# Substitutions in a nanobody against a TrkA domain protein

The surface that this nanobody covered on its target, a TrkA domain protein, combined strands rich in valine and leucine with loops carrying glutamates, prolines and a tryptophan. All structures and outcomes here were computed, and none was measured at the bench.

Target sequence: MSWPDTPEGASPEGRTGVLLVGTRGGDGPGEVLLRIRGGTETYRAYSEVPLPKGATVLVVEERPHRAVDVVAWTDPFPHS

Starting nanobody: EVQLLESGGGEVQPGGSLRLSCAASGFTAPNTYMSWYRQAPGKQREWVSVIDTKGYTSYAESVKGRFTISRDNAKNTLYLQMSSLRAEDTAVYYCVRKDYIYIDGRVPKYVYWGQGTLVTVKP

The predicted pose of the binder on its target:
Amino acid sequence: MSWPDTPEGASPEGRTGVLLVGTRGGDGPGEVLLRIRGGTETYRAYSEVPLPKGATVLVVEERPHRAVDVVAWTDPFPHS
Amino acid sequence: EVQLLESGGGEVQPGGSLRLSCAASGFTAPNTYMSWYRQAPGKQREWVSVIDTKGYTSYAESVKGRFTISRDNAKNTLYLQMSSLRAEDTAVYYCVRKDYIYIDGRVPKYVYWGQGTLVTVKP
Repeated sequence: MSWPDTPEGASPEGRTGVLLVGTRGGDGPGEVLLRIRGGTETYRAYSEVPLPKGATVLVVEERPHRAVDVVAWTDPFPHS
Repeated sequence: EVQLLESGGGEVQPGGSLRLSCAASGFTAPNTYMSWYRQAPGKQREWVSVIDTKGYTSYAESVKGRFTISRDNAKNTLYLQMSSLRAEDTAVYYCVRKDYIYIDGRVPKYVYWGQGTLVTVKP
């Protein structure tokens, strides 16, 4: 069901955040801090590989119940 | 275009070792995950291992401690070092690349598969 009044920035997809709790790959989620809806919120974060606390990640998909899939993120256009 | 070519499959005795390679060609992306999958006769395709852009890895429980995934960025090549091979490791092994690309607030995922290389572990 599409919601035409979904607020801009409501979806976590495409946002970057920092892991507050590292992920365990297939052994379970960590926690990511996202800036969303004008504030900060924590989501459970799942990833294919274990990622350490403090890693910068990109949200690639939202799961139900305030969970997201994340990947390690390297800025494709870094300042040198 | 991205192309993946696996090699290194063959027949091996139980307890033996093989090293699979996957040569990748085409454009490079900054956020690329490389994986091995396998499919045994009559079974569903299953994930074996993955390595991310920063070199972090994960393994299926059935291969943990026996298989090692690695990549050589200079040669644009993915490897799977297999040791202590068992009959249940017999399968076609596939190299898989996933590219995550940020476009206009979305993160489309592009997935590429190789043709596979056969590993047979004989009793």

Numbering runs sequentially along each chain, not by an antibody scheme. Each mutant was made from, and compared with, the incumbent, meaning the best design up to that point.

## Tyr100 to Val

Relative to the incumbent, Tyr100 to Val greatly weakened the predicted association. This CDR3 tyrosine had rested against the target's strand residues Val60 and Val71, and the mutant could not be placed reliably. Valine is hydrophobic, but probably lacked the reach.

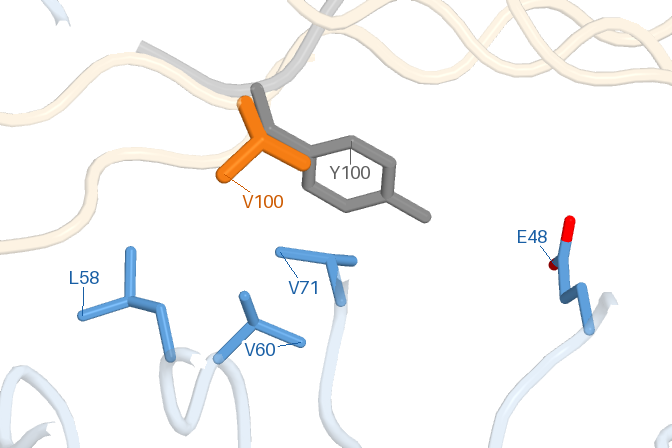
Tyr100 to Val, with the old side chain gray, the new one orange, and target Glu48, Leu58, Val60 and Val71 blue. Throughout, dashed lines are the polar contacts of just the one model drawn; only those that persist from model to model count as bonds in the text.

## Tyr100 to Trp

In a word, the prediction for Tyr100 to Trp was worse. No dependable binding arrangement emerged. The penalty was smaller than for valine, suggesting that a bulkier aromatic ring could partly replace tyrosine on the target's valines.

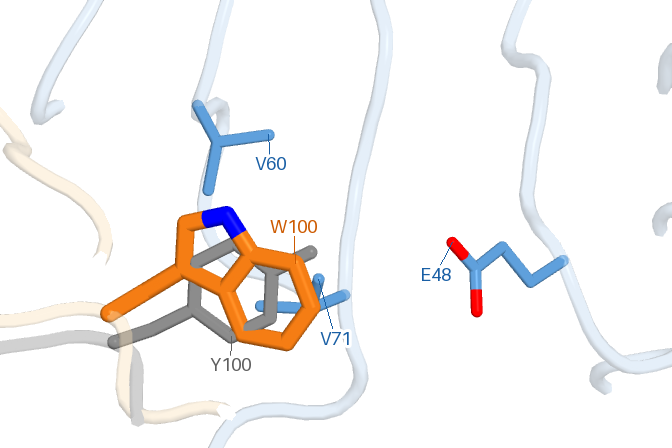
Tyr100 to Trp beside target Glu48, Val60 and Val71.

## Ser58 to Arg

The Ser58 to Arg form was predicted to grip less tightly. The small CDR2 serine had touched target Val49, whereas the mutant's placement was uncertain. A long, charged side chain may have been hard to accommodate there.

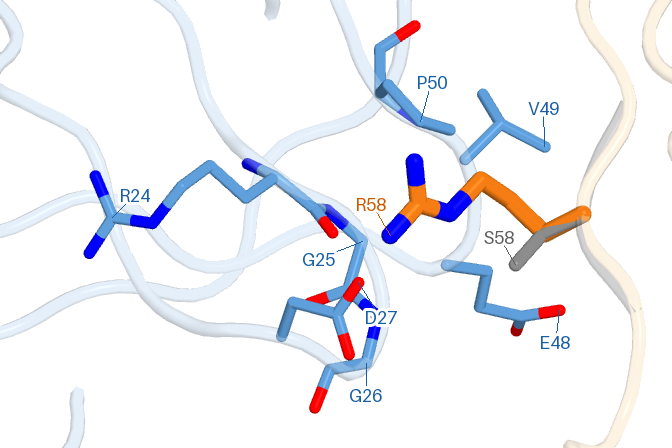
Ser58 to Arg, overlaid on the incumbent's pose, near target Glu48, Val49 and Pro50.

## Val107 to Asn

The Val107 to Asn substitution compromised predicted affinity. This CDR3 valine had lain against target Leu58 and Val60 while its backbone hydrogen-bonded to target Glu13. The mutant found no convincing position, plausibly because a polar amide suited that greasy patch poorly.

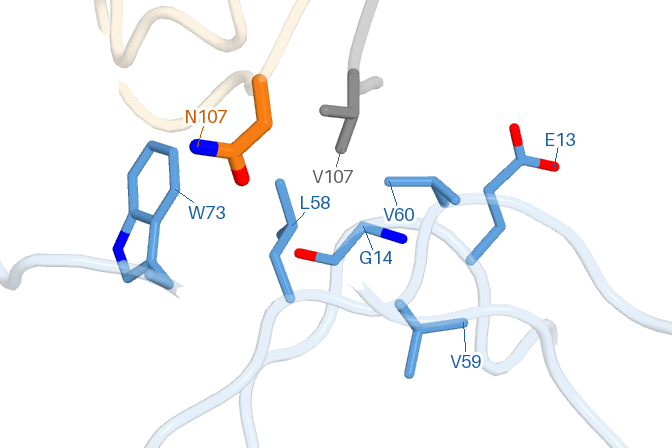
Val107 to Asn among target Glu13, Leu58 and Val60.

## Tyr100 to Asn

Compared with the incumbent, Tyr100 to Asn left the modelled association far weaker. The complex became uncertain. Short and polar, asparagine presumably could not cover target Val60 and Val71 as the ring had.

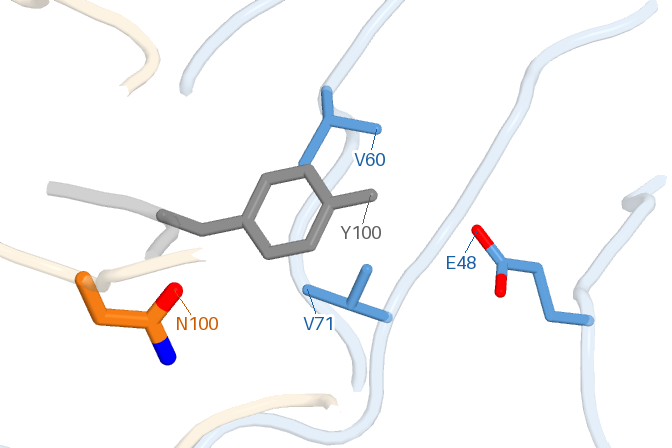
Tyr100 to Asn, overlaid on the incumbent's pose, near target Glu48, Val60 and Val71.

## Tyr102 to Phe

The computed verdict on Tyr102 to Phe was neutral. Either ring at this CDR3 position sat against target Gly14, so the hydroxyl appeared dispensable. The incumbent kept its tyrosine.

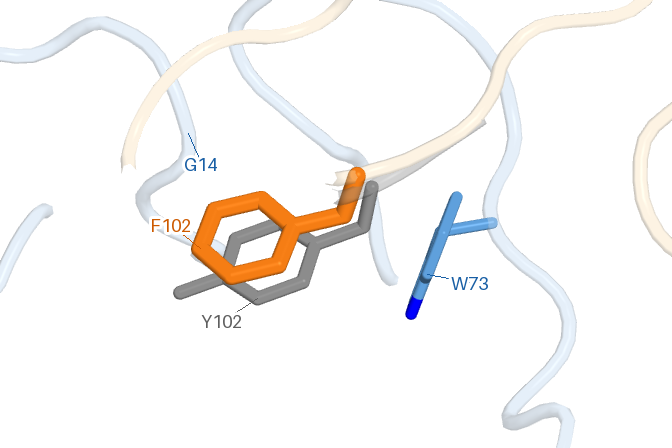
Tyr102 to Phe beside target Gly14 and Trp73.

## Tyr56 to Ser

The Tyr56 to Ser mutant was expected to hold on about as tightly, and was not adopted. The CDR2 ring had covered target Val49, Leu51 and Pro52; serine kept Val49 and hydrogen-bonded to the backbone of target Pro50. Binder Arg106 gained a salt bridge to target Glu13, while binder Tyr33 lost its hydrogen bond to target Ala72. Gains and losses may have cancelled.

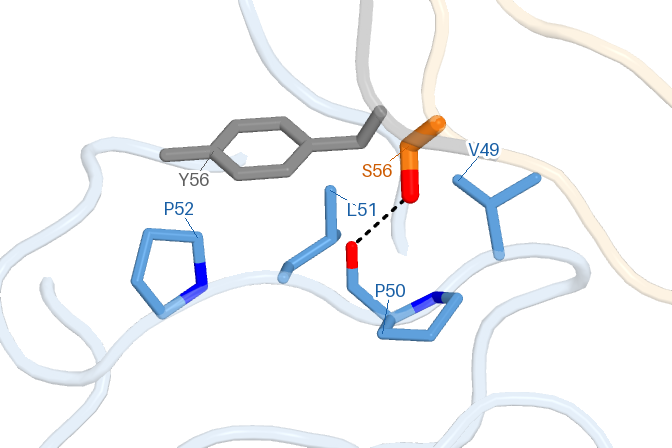
Tyr56 to Ser against target Val49, Pro50, Leu51 and Pro52.

## Tyr33 to Leu

Tyr33 to Leu greatly boosted predicted affinity, and this mutant became the incumbent. The CDR1 tyrosine had touched target Val71 and hydrogen-bonded to the backbone of target Ala72; leucine leaned on target Glu48 instead.

Binder Val50 gained contact with target Val49, and binder Lys54 hydrogen-bonded to the backbone of target Trp73. Meanwhile, binder Ser58 and Val107 lost touch with target Val49 and Leu58, respectively. The smaller side chain perhaps let the interface settle more comfortably, outweighing the lost hydrogen bond.

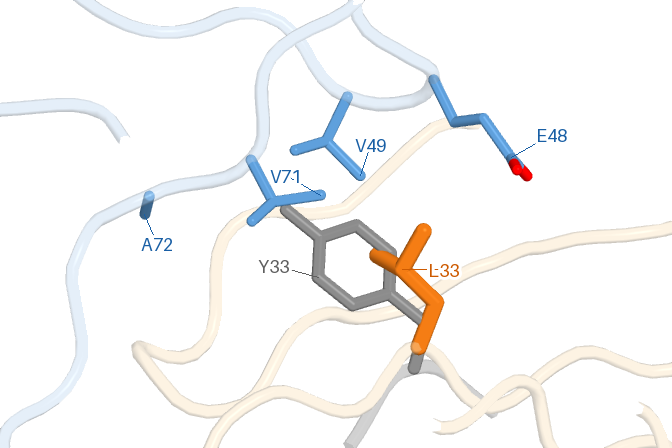
Tyr33 to Leu near target Glu48, Val49, Val71 and Ala72.

## Lys54 to Val

Against the new incumbent, Lys54 to Val weakened the computed association. This CDR2 position still touched target Ala72, but its hydrogen bond to the target's Trp73 backbone disappeared. Valine's side chain has no donor, which probably explained the cost.

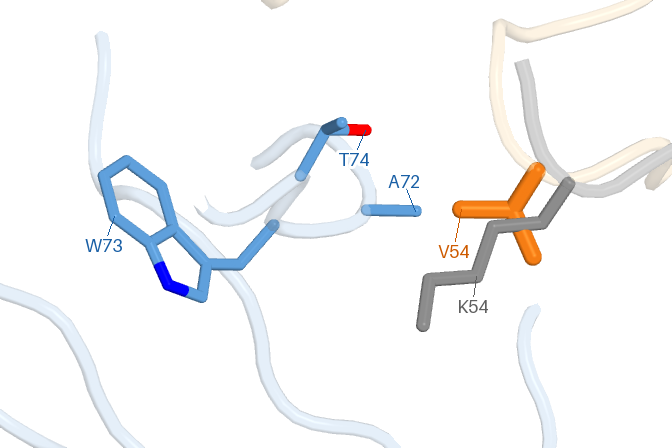
Lys54 to Val beside target Ala72, Trp73 and Thr74.

## Gly105 to Arg

Neutral best described the prediction for Gly105 to Arg, which was not retained. The CDR3 glycine had grazed target Glu13, and arginine only brushed target Asp5, Thr6, Glu13 and Gly14. Merely bringing positive charge near acidic residues apparently added little.

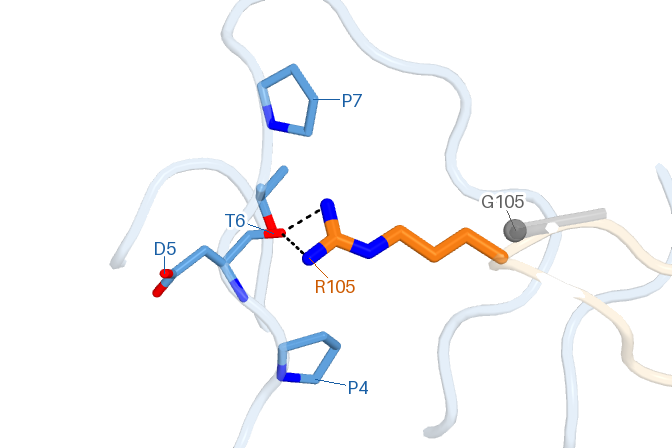
Gly105 to Arg near target Pro4, Asp5, Thr6 and Pro7.

## Lys98 to His

The Lys98 to His form had a looser predicted grip. The CDR3 lysine had made a salt bridge with target Glu48, whereas histidine, shorter and mostly uncharged, made no lasting contact. Binder Ser58 regained target Val49, evidently without making up the difference.

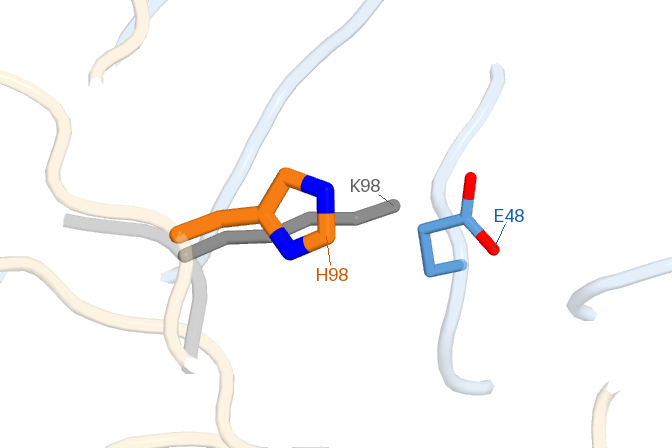
Lys98 to His beside target Glu48.

## Val50 to Tyr

Val50 to Tyr severely compromised modelled affinity. The CDR2 valine had nestled against target Glu48 and Val49, and no trustworthy complex emerged with tyrosine. The ring may have crowded that target loop.

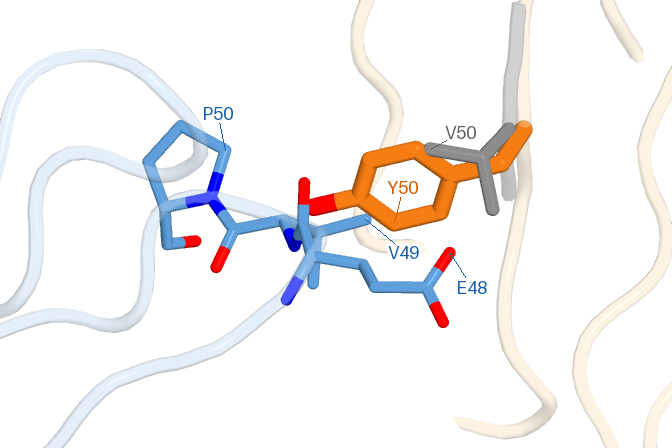
Val50 to Tyr, overlaid on the incumbent's pose, near target Glu48, Val49 and Pro50.

## Lys98 to Tyr

Relative to the incumbent, Lys98 to Tyr sharply weakened the predicted association. The mutant's binding position was unresolved. Tyrosine could not supply a positive charge for target Glu48, and its bulk may explain why it fared worse than histidine.

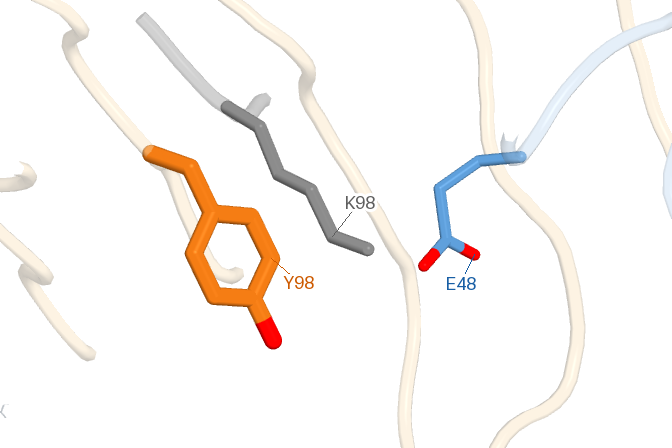
Lys98 to Tyr beside target Glu48.

## Val50 to Gln

In brief, Val50 to Gln was predicted to be far worse. Valine's fit against target Glu48 and Val49 gave way to an uncertain complex. Like tyrosine, glutamine is longer and more polar, suggesting that the site needed something compact and nonpolar.

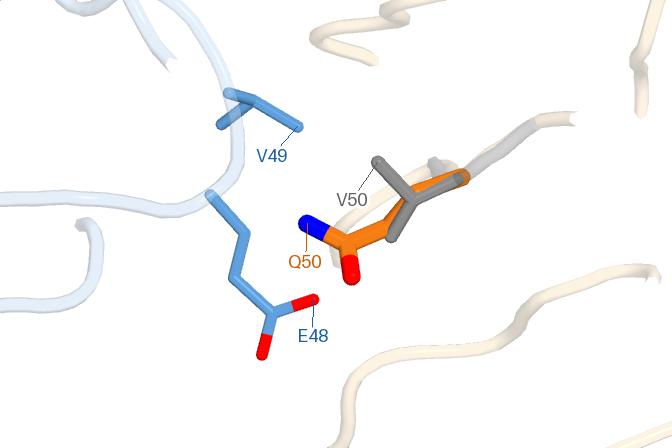
Val50 to Gln, overlaid on the incumbent's pose, near target Glu48 and Val49.

## Tyr102 to Leu

The Tyr102 to Leu form was predicted to grip more tightly and became the incumbent, with Leu33 retained. Leucine kept the contact with target Gly14 and added target Trp73, while binder Val107 recovered target Leu58. Since phenylalanine had been neutral, leucine's branched shape probably mattered more than removal of the hydroxyl.

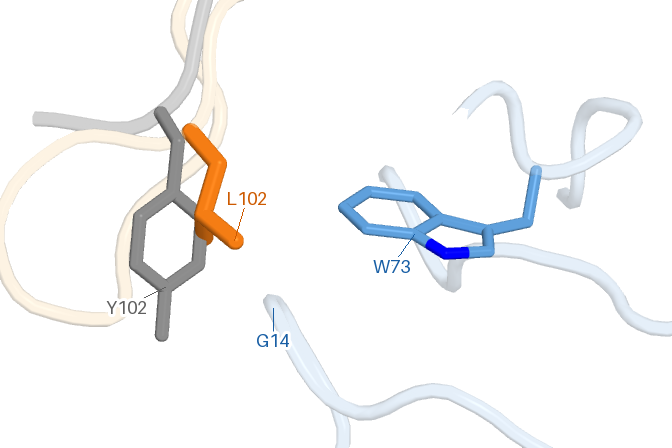
Tyr102 to Leu beside target Gly14 and Trp73.

## Val50 to Lys

The Val50 to Lys substitution cut predicted affinity steeply. Lysine exchanged valine's contact with target Val49 for packing and a salt bridge with target Glu48. Binder Tyr100 also hydrogen-bonded to that glutamate, but binder Leu102 lost target Trp73. The new polar contacts apparently could not repay the cost of fitting a long, charged side chain here.

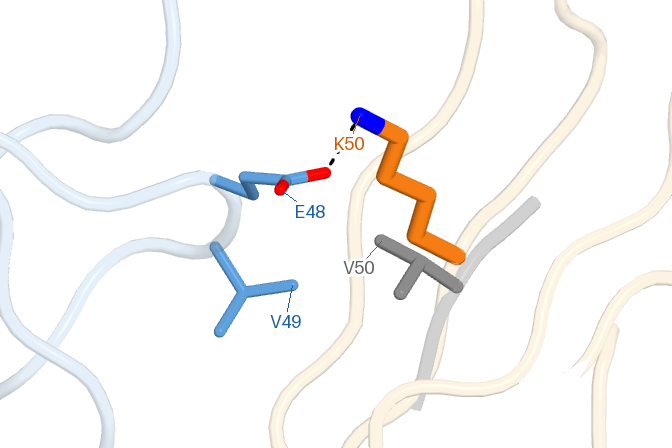
Val50 to Lys beside target Glu48 and Val49.

## Thr57 to Ser

Thr57 to Ser left the computed association essentially unaltered, and the incumbent stood. Both CDR2 residues only skimmed target Val49 and Pro50, so threonine's extra methyl group probably contributed little.

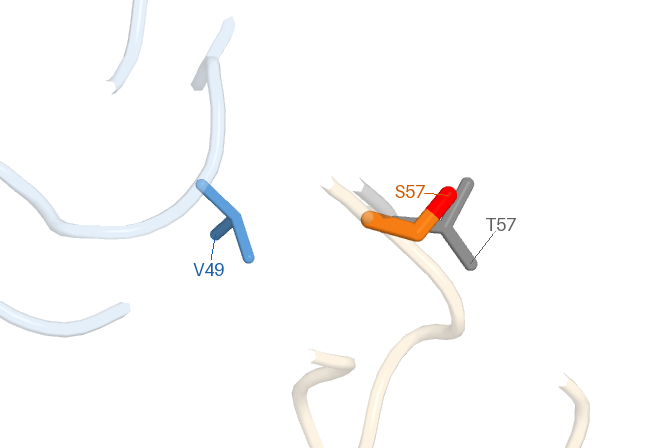
Thr57 to Ser near target Val49.

## Thr32 to Asn

In a word, the prediction for Thr32 to Asn was better, and the substitution was carried forward. Neither CDR1 residue touched the target consistently, and a hydrogen bond from the binder's Pro30 backbone to target Thr74 was lost. The contacts did not explain the gain.

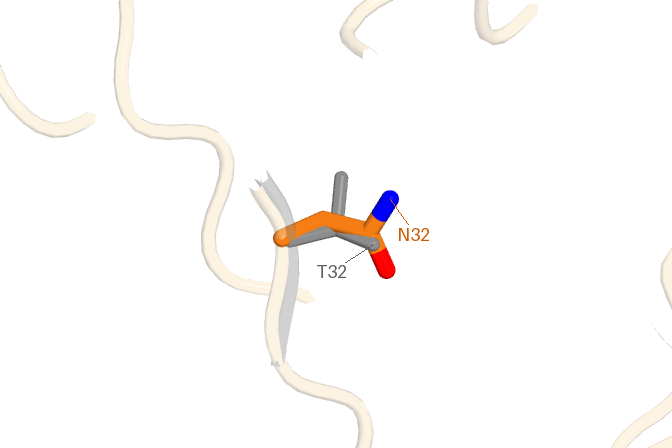
Thr32 to Asn, with no target residue close enough to draw.

## Pro30 to Glu

The Pro30 to Glu form was expected to grip about as tightly, and was not kept. Both CDR1 residues lay against target Thr74 and Pro76, suggesting that this contact did not require proline's ring.

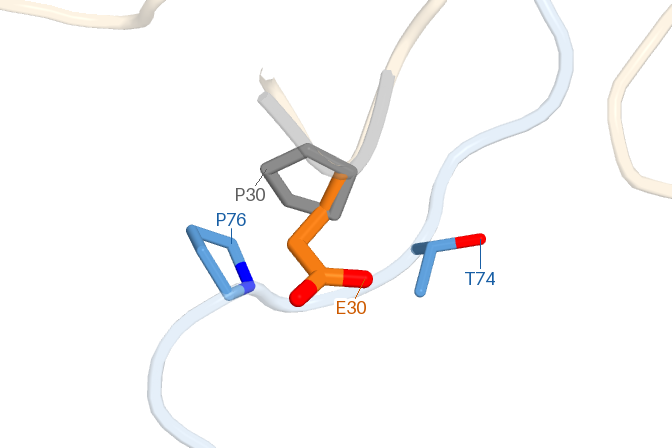
Pro30 to Glu beside target Thr74 and Pro76.

## The resulting design

The best design overall combined Thr32 to Asn, Tyr33 to Leu and Tyr102 to Leu. It ranked far above the start, with a confidently predicted interface.

Final nanobody: EVQLLESGGGEVQPGGSLRLSCAASGFTAPNNLMSWYRQAPGKQREWVSVIDTKGYTSYAESVKGRFTISRDNAKNTLYLQMSSLRAEDTAVYYCVRKDYILIDGRVPKYVYWGQGTLVTVKP

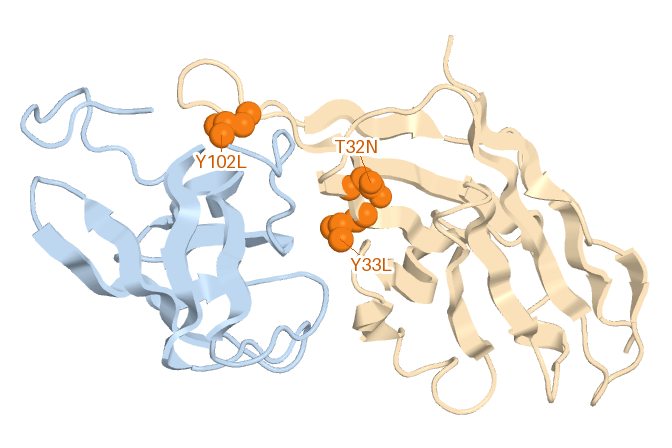
The whole final complex, with the target pale blue, the binder pale orange and the side chains that differ from the start as orange spheres.

## What this target wants from a binder

The predictions favored close nonpolar packing alongside a well-placed charge. Three binder positions were especially sensitive: compact Val50 against target Glu48 and Val49, positive Lys98 paired with target Glu48, and aromatic Tyr100 across target Val60 and Val71. Hydrophobic Val107 and the hydrogen-bond donor Lys54 also outperformed their replacements.

Leucine was preferred to tyrosine at binder position 33, beside target Glu48, and at 102, against target Gly14 and Trp73. Asparagine was favored at 32 for reasons that remained unclear, while positions 30, 56, 57 and 105 tolerated the single alternative tried at each.

The predictions argued against long or bulky residues at binder position 50, even one that made a salt bridge. They also disfavored arginine at 58, asparagine at 107, loss of the lysine at 54 or 98, and either shrinking or enlarging the side chain at 100.